Client: The target is an SRPBCC family protein from Enterobacterales: MESTVASLVIQRDIEEVWAIIEKFHALSTWHPAVVSSEFEEGYTEDVVGAVRRVILGSGACGTEKLIRKDSEAYVLTYSFETAPLPVENYLSTIQLLPTRNPGNTHVVWSASFDCKPDLCSEMRRVLENDVYLAGIKALQTATV

The starting design is a 77-residue minibinder: MDEIDKELEKIGKKPGLTDYQKLKEAARYIERATAAADPVEQAMLVGEKRRRFMELLGMDVEELKRQHQEEQARKRQ

Predicted starting complex, target first:
């Protein structure tokens, strides 16, 4: 069992950040690593159980399932259906937290997963830097 | 050339499709063709075959993003 996390305080109101990320299928509108993201066939709403199909600029592609969406706690949790990375049992959470300054948001993006021992360092590095931190930084200026 | 590569070549030559549309069709085909593999092997195969498909056809990541955005905007109209 591996785990990784990236977090950053961004200069953006928490409700604006949540309005972006809660649209589970629309990842490509804000995340710089994502070439495309859309509902998988048979899905039309961003609710628990929804599946998005994603294609990354790296060549990775797969499908991801929304596991938890809590607008009161500002928590979104998702898993892989067809994994876009060579990991198993992937479960990831984005959580938004208020700060002392109401114009700021503390964004925490974390995951747990299994991987082959020789891949674990690379997978933690890719997820933490290229997916989570890059995405969190992009949320500061993303269009709602 | 294996059977996946042969089918990808056919997809790449289809007339009337944007690069993004070809990429979507290729990605779905590769996923189906590798469904029997274990999940780690499947993820590596899907990524490798799709990367090679993009390279072979000279696909540009930024243009693919633009075409995706245009398709999404048309669906909303």
């Amino acid at each position: 069992m591996e785990s990784t996390v990236a977090s950053l305080v961004i200069q953006r109101d928490i409700e604006e950040v949540w309005a972006i990320i809660e649209k589970f299928h629309a990842l490509s509108t804000w995340h710089p690593a994502v070439v495309s993201s859309e509902f998988e066939e048979g899905y039309t709403e961003d609710v628990v159980g929804a599946v998005r199909r994603v294609i990354l600029g790296s060549g990775a592609c797969g499908t991801e399932k929304l596991i938890r969406k809590d607008s009161e706690a500002y928590v979104l949790t998702y898993s892989f259906e067809t994994a876009p990375l060579p990991v198993e049992n992937y479960l990831s959470t984005i959580q938004l937290l208020p700060t002392r300054n109401p114009g700021n948001t503390h964004v925490v993006w974390s995951a747990s997963f299994d991987c082959k021992p020789d891949l674990c360092s690379e997978m933690r590095r890719v997820l933490e830097n290229d997916v989570y931190l890059a995405g969190i930084k992009a949320l500061q200026t993303a269009t709602v | 050339m294996d059977e996946i590569d042969k089918e990808l070549e056919k997809i790449g030559k289809k007339p009337g499709l944007t690069d993004y549309q070809k990429l979507k069709e290729a990605a779905r085909y590769i996923e189906r063709a590798t469904a029997a593999a274990d999940p780690v092997e499947q993820a590596m195969l899907v990524g490798e075959k799709r990367r090679r498909f993009m390279e072979l056809l000279g696909m540009d990541v930024e243009e693919l993003k633009r075409q995706h955005q245009e398709e999404q905007a048309r669906k909303r109209q």

What is the site like?

Consultant: Target strands present hydrophobic V35, I55 and C61 alongside polar S36 and charged E38 and R53. Loops add E40, G59 and a nonpolar stretch around P86. The binder meets them with helices 2, 3 and 4. Every structure and outcome here comes from computer prediction, with nothing measured in an assay.

Client: What happens with binder replacements R to Y at position 28, V to F at position 40 and V to T at position 61?

Consultant: Predicted affinity falls sharply. Originally, R28 forms a salt bridge with target E40, and V40 rests against target P86 and E88. Lost charge or added bulk could hurt, but the variant cannot be placed reliably.

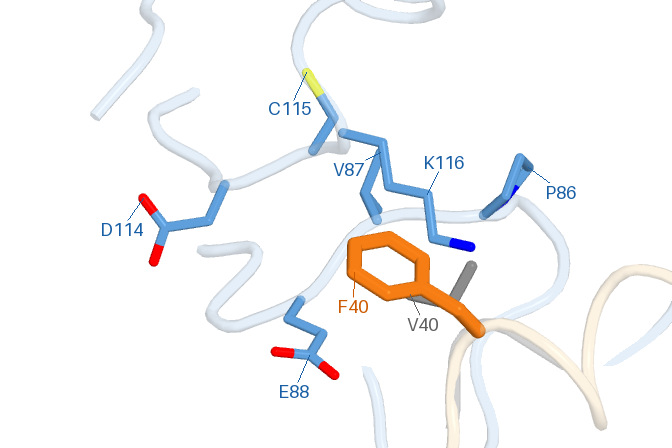
V to F at position 40 near target P86 and E88, with the old side chain gray, the new one orange and target residues blue. Throughout, dashed lines are the polar contacts of just the one model drawn; the text counts only contacts that most of the models share.

Client: And K to W at position 24 with V to T at position 40?

Consultant: This variant is predicted to bind far worse, with no dependable arrangement. Tryptophan cannot reproduce K24's salt bridge to target E38, and threonine adds polarity where valine meets target P86. Either might matter.

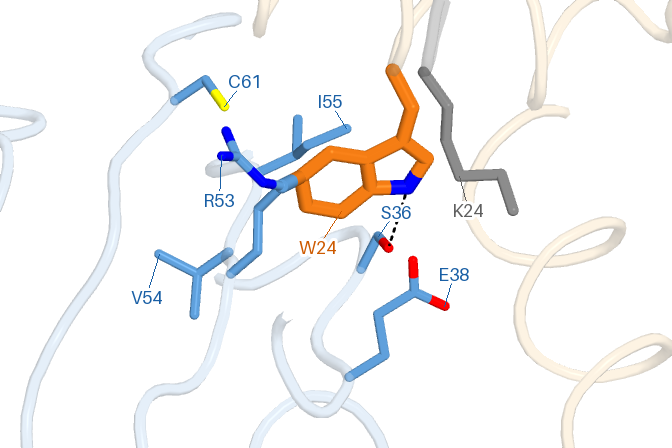
K to W at position 24, with target E38, R53 and I55.

Client: What about A to M at position 27, G to A at position 47 and K to R at position 65?

Consultant: It is predicted to bind better and becomes the working design. M27 reaches target C61, which alanine only grazed. R65 stays against target V35, its backbone hydrogen bond moving from target P32 to V34. A47 has no steady contact but may stabilize helix 3. Their contributions cannot be separated.

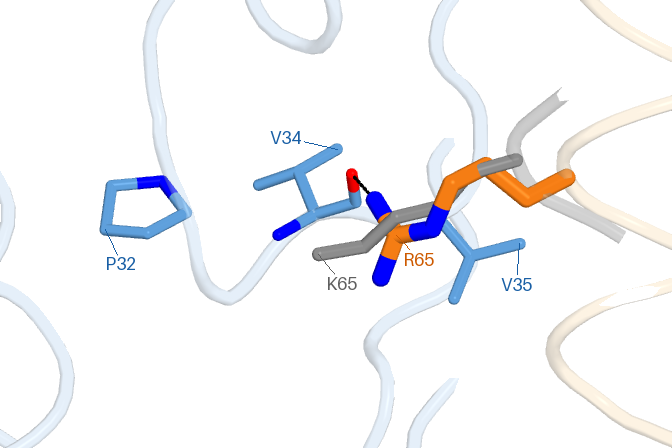
K to R at position 65, with target P32, V34 and V35.

Client: From there, E to S at position 31 and K to E at position 75?

Consultant: The pair is predicted to impair binding severely, leaving the placement uncertain. Serine gives up the charge that pairs E31 with target R53. K75 only brushes target E38, though glutamate there could be repelled.

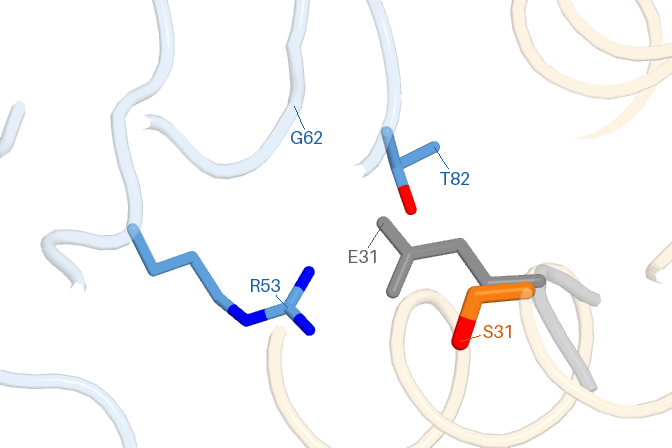
E to S at position 31, overlaid on the earlier pose beside target R53 and T82.

Client: Q to E at position 42, R to L at position 50 and R to E at position 65?

Consultant: Predicted affinity drops steeply, and no trustworthy complex emerges. In the working design, Q42 has no stable contact, R50 touches target G59 and C61, and R65 hydrogen-bonds to target V34's backbone. Glutamate cannot donate that bond, one possible cause among these replacements.

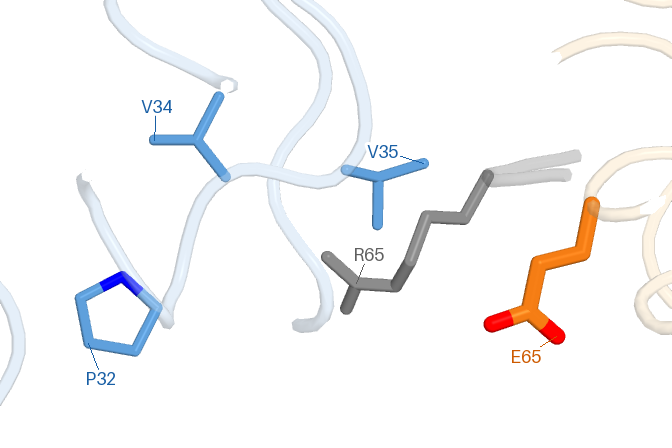
R to E at position 65, overlaid on the earlier pose beside target V34 and V35.

Client: R to H at both positions 28 and 65?

Consultant: That is predicted to bind far more weakly. The arginines reach target E40 and E41, and target V34, respectively. Histidine is shorter and mostly neutral, so it probably fills those roles poorly, although its contacts are unresolved.

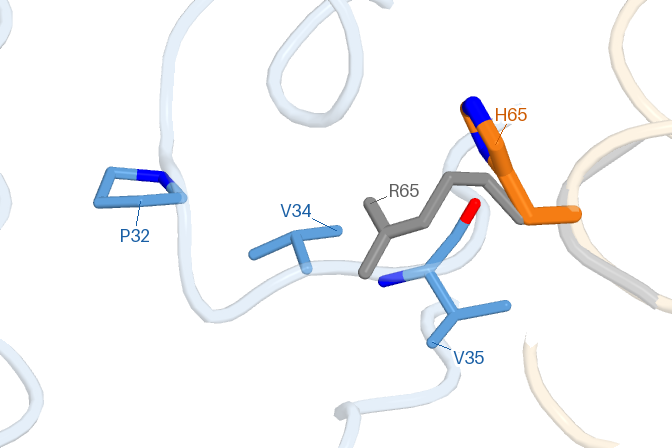
R to H at position 65, overlaid on the earlier pose beside target V34 and V35.

Client: K to E at position 24, E to D at position 31 and E to S at position 71?

Consultant: Predicted binding is much worse, with no clear geometry. Serine removes a negative charge near target E38, but E24 adds one where lysine paired with that residue. Aspartate also shortens the acid facing target R53.

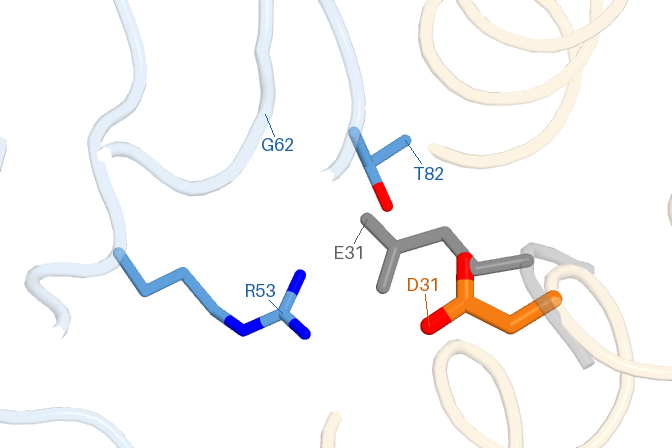
E to D at position 31, overlaid on the earlier pose beside target R53 and T82.

Client: R to F at position 28 with V to A at position 40?

Consultant: A large fall in predicted affinity follows. Phenylalanine cannot form salt bridges with target E40 and E41, and alanine offers less surface to target P86, V87 and E88. The new contacts are too uncertain to interpret.

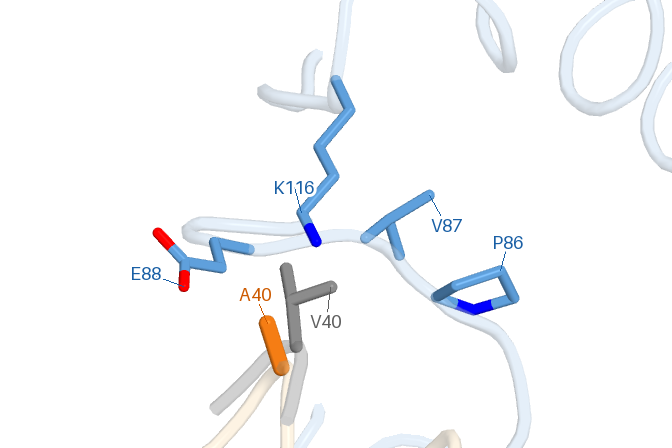
V to A at position 40, with target P86, V87 and E88.

Client: E to K at position 31 and A to P at position 43?

Consultant: The variant is predicted to bind far worse and has no settled position. Lysine would face target R53 with a like charge, while proline may distort helix 3 where A43 touches target A83.

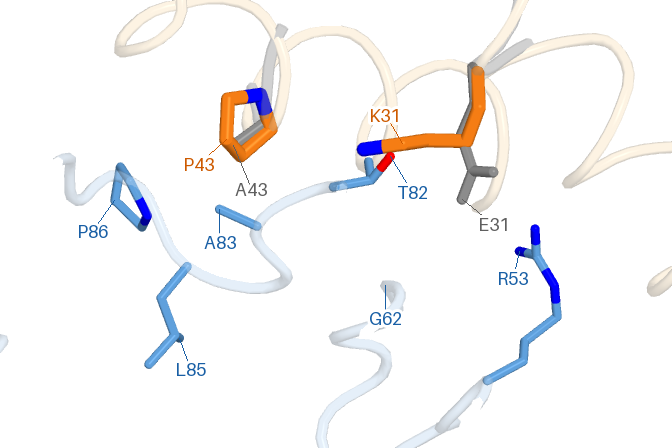
E to K at position 31 and A to P at position 43, overlaid on the earlier pose beside target R53 and A83.

Client: E to R at position 31 with H to Q at position 68?

Consultant: These are predicted to impair binding greatly. The charge facing target R53 again reverses, and glutamine may not reproduce H68's hydrogen bonds to target S28 and S37. No reliable structure distinguishes these explanations.

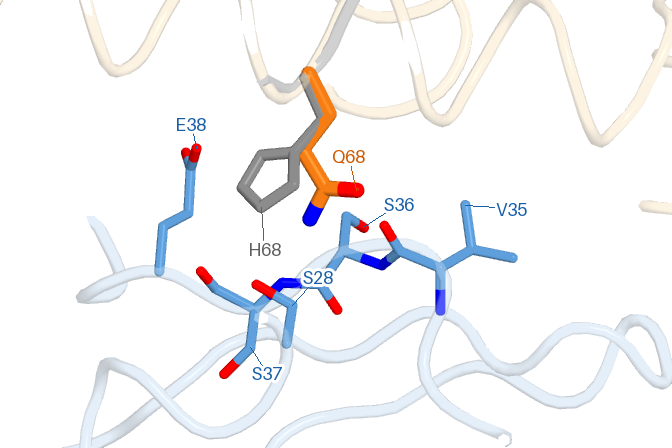
H to Q at position 68, overlaid on the earlier pose beside target S28, S36 and S37.

Client: Y to I at position 20, M to N at position 27 and Q to E at position 72?

Consultant: Predicted affinity falls. Y20 lies against target S36 and I55 and hydrogen-bonds to target E38, whereas isoleucine only skims the surface. N27 still touches target C61. E72 trades a hydrogen bond to target E38 for likely repulsion.

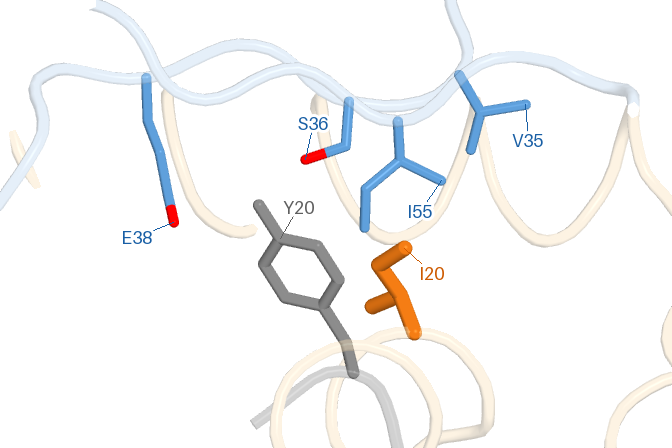
Y to I at position 20, with target S36, E38 and I55.

Client: R to M at position 28 and E to D at position 31?

Consultant: It is predicted to bind much more weakly. D31 keeps the salt bridge to target R53, but M28 loses those to target E40 and E41. That points toward the missing arginine, without isolating it.

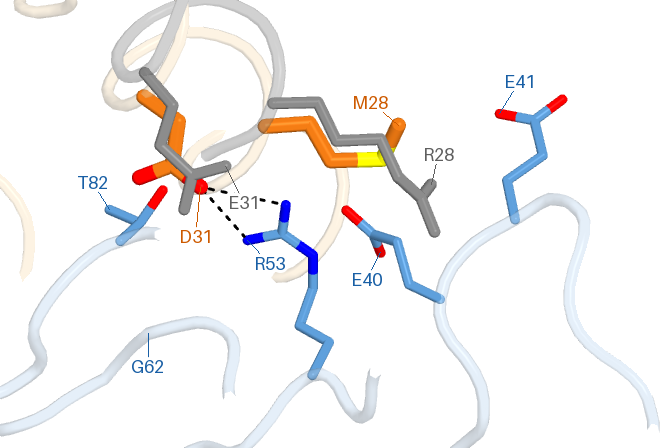
R to M at position 28 and E to D at position 31, with target E40, E41 and R53.

Client: L to A at position 56 and V to I at position 61?

Consultant: Predicted affinity rises, and both enter the working design. A56, like the leucine, has no lasting target contact. I61 meets target V35 as valine did, perhaps filling the space better. Elsewhere, binder E31 gains a hydrogen bond to target T82 while R65 loses its own to target V34, so the contacts do not clearly explain the gain.

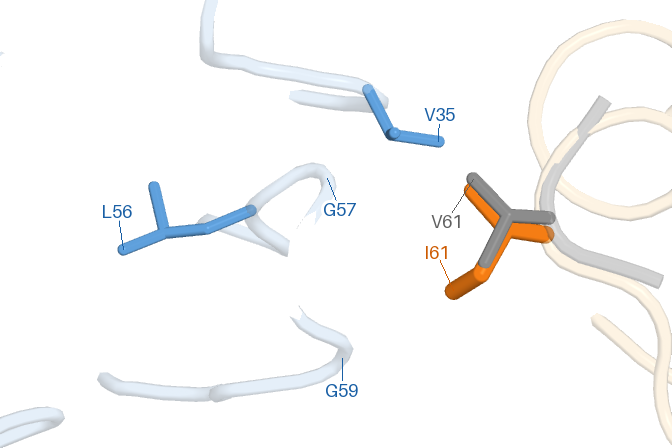
V to I at position 61, with target V35 and G57.

Client: M to S at position 27 with E to Q at position 31?

Consultant: This is predicted to bind far worse, without a credible placement. Serine probably falls short of target C61, and glutamine retains glutamate's size but lacks its charge for target R53.

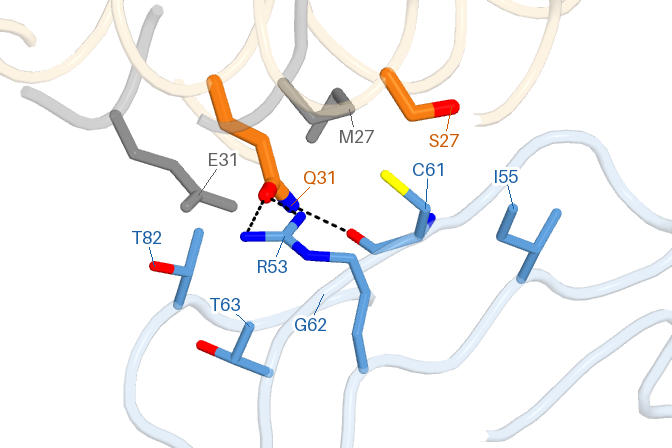
M to S at position 27 and E to Q at position 31, with target R53, C61 and T82.

Client: K to R at position 6 and R to L at position 50?

Consultant: The variant is predicted to bind far more tightly and becomes the working design. Position 6 has no steady target contact either way. Leucine gives up arginine's hydrogen bond to target G59 but stays against G59 and C61, plausibly suiting that nonpolar patch. Binder M27 gains contact with target R53 and I55, while K24 loses its bridge to target E38. L50 also appeared alongside E42 and E65, so that earlier loss may reflect its companions.

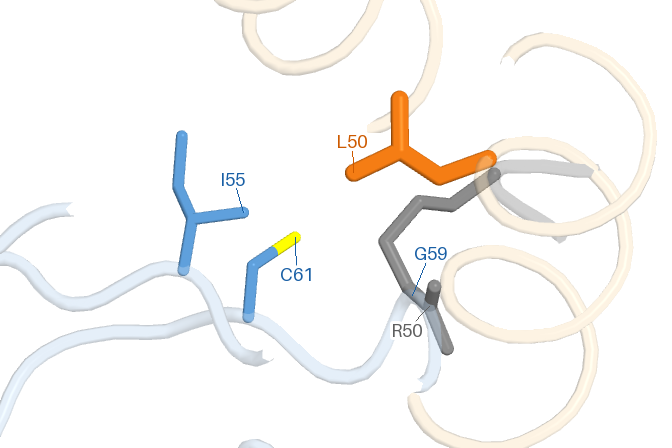
R to L at position 50 beside target I55, G59 and C61, with the old binder overlaid on the new pose.

Client: R to F at position 28 and M to E at position 54?

Consultant: Predicted affinity falls heavily, so the working design stands. Phenylalanine forfeits the bridge to target E40, and glutamate puts charge where M54 grazes the target loop around G57 and S58. How this variant would sit is unclear.

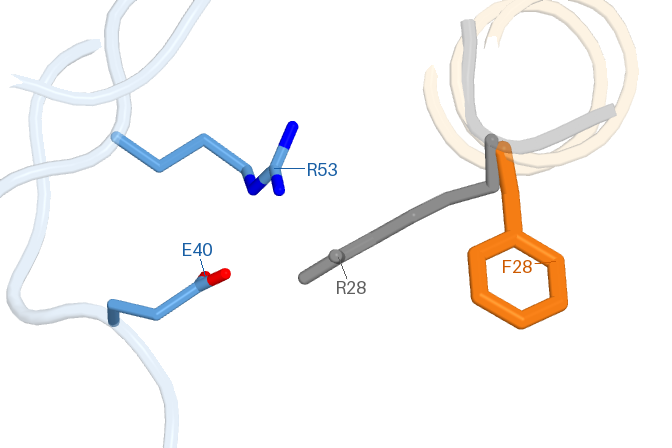
R to F at position 28, overlaid on the earlier pose beside target E40 and R53.

Client: Which design comes out best overall?

Consultant: The one carrying R6, M27, A47, L50, A56, I61 and R65, predicted to bind far better than the start: MDEIDRELEKIGKKPGLTDYQKLKEAMRYIERATAAADPVEQAMLVAEKLRRFMEALGMDIEELRRQHQEEQARKRQ

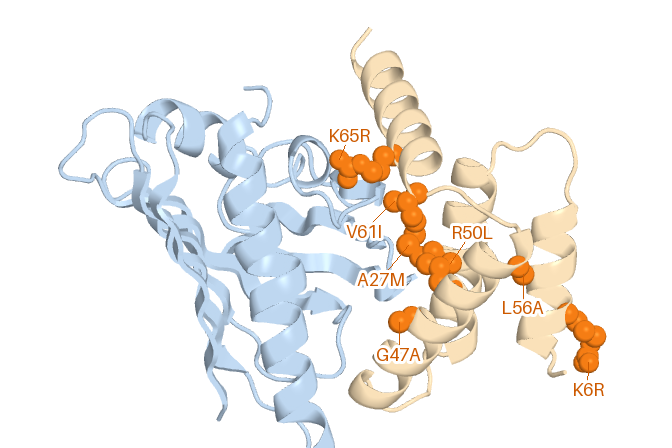
The final complex, with the target pale blue, the binder pale orange and side chains that differ from the start as orange spheres.

Client: What does this target want from a binder?

Consultant: The predictions favor a hydrophobic center: binder L23, M27 and L50 over target I55 and C61, I61 and L64 against target V35, and V40 and M44 on target P86. Around it, they favor positive R28 for target E40, negative E31 for target R53, and hydrogen bonds from Y20 to target S36, R65 to the target backbone, H68 to the target serines and Q72 to target E38.

They argue against replacing binder R28, E31 or V40, or putting acids near target E38, since every such variant is predicted to bind worse. Replacements always come in groups here, so each single-position preference remains an inference.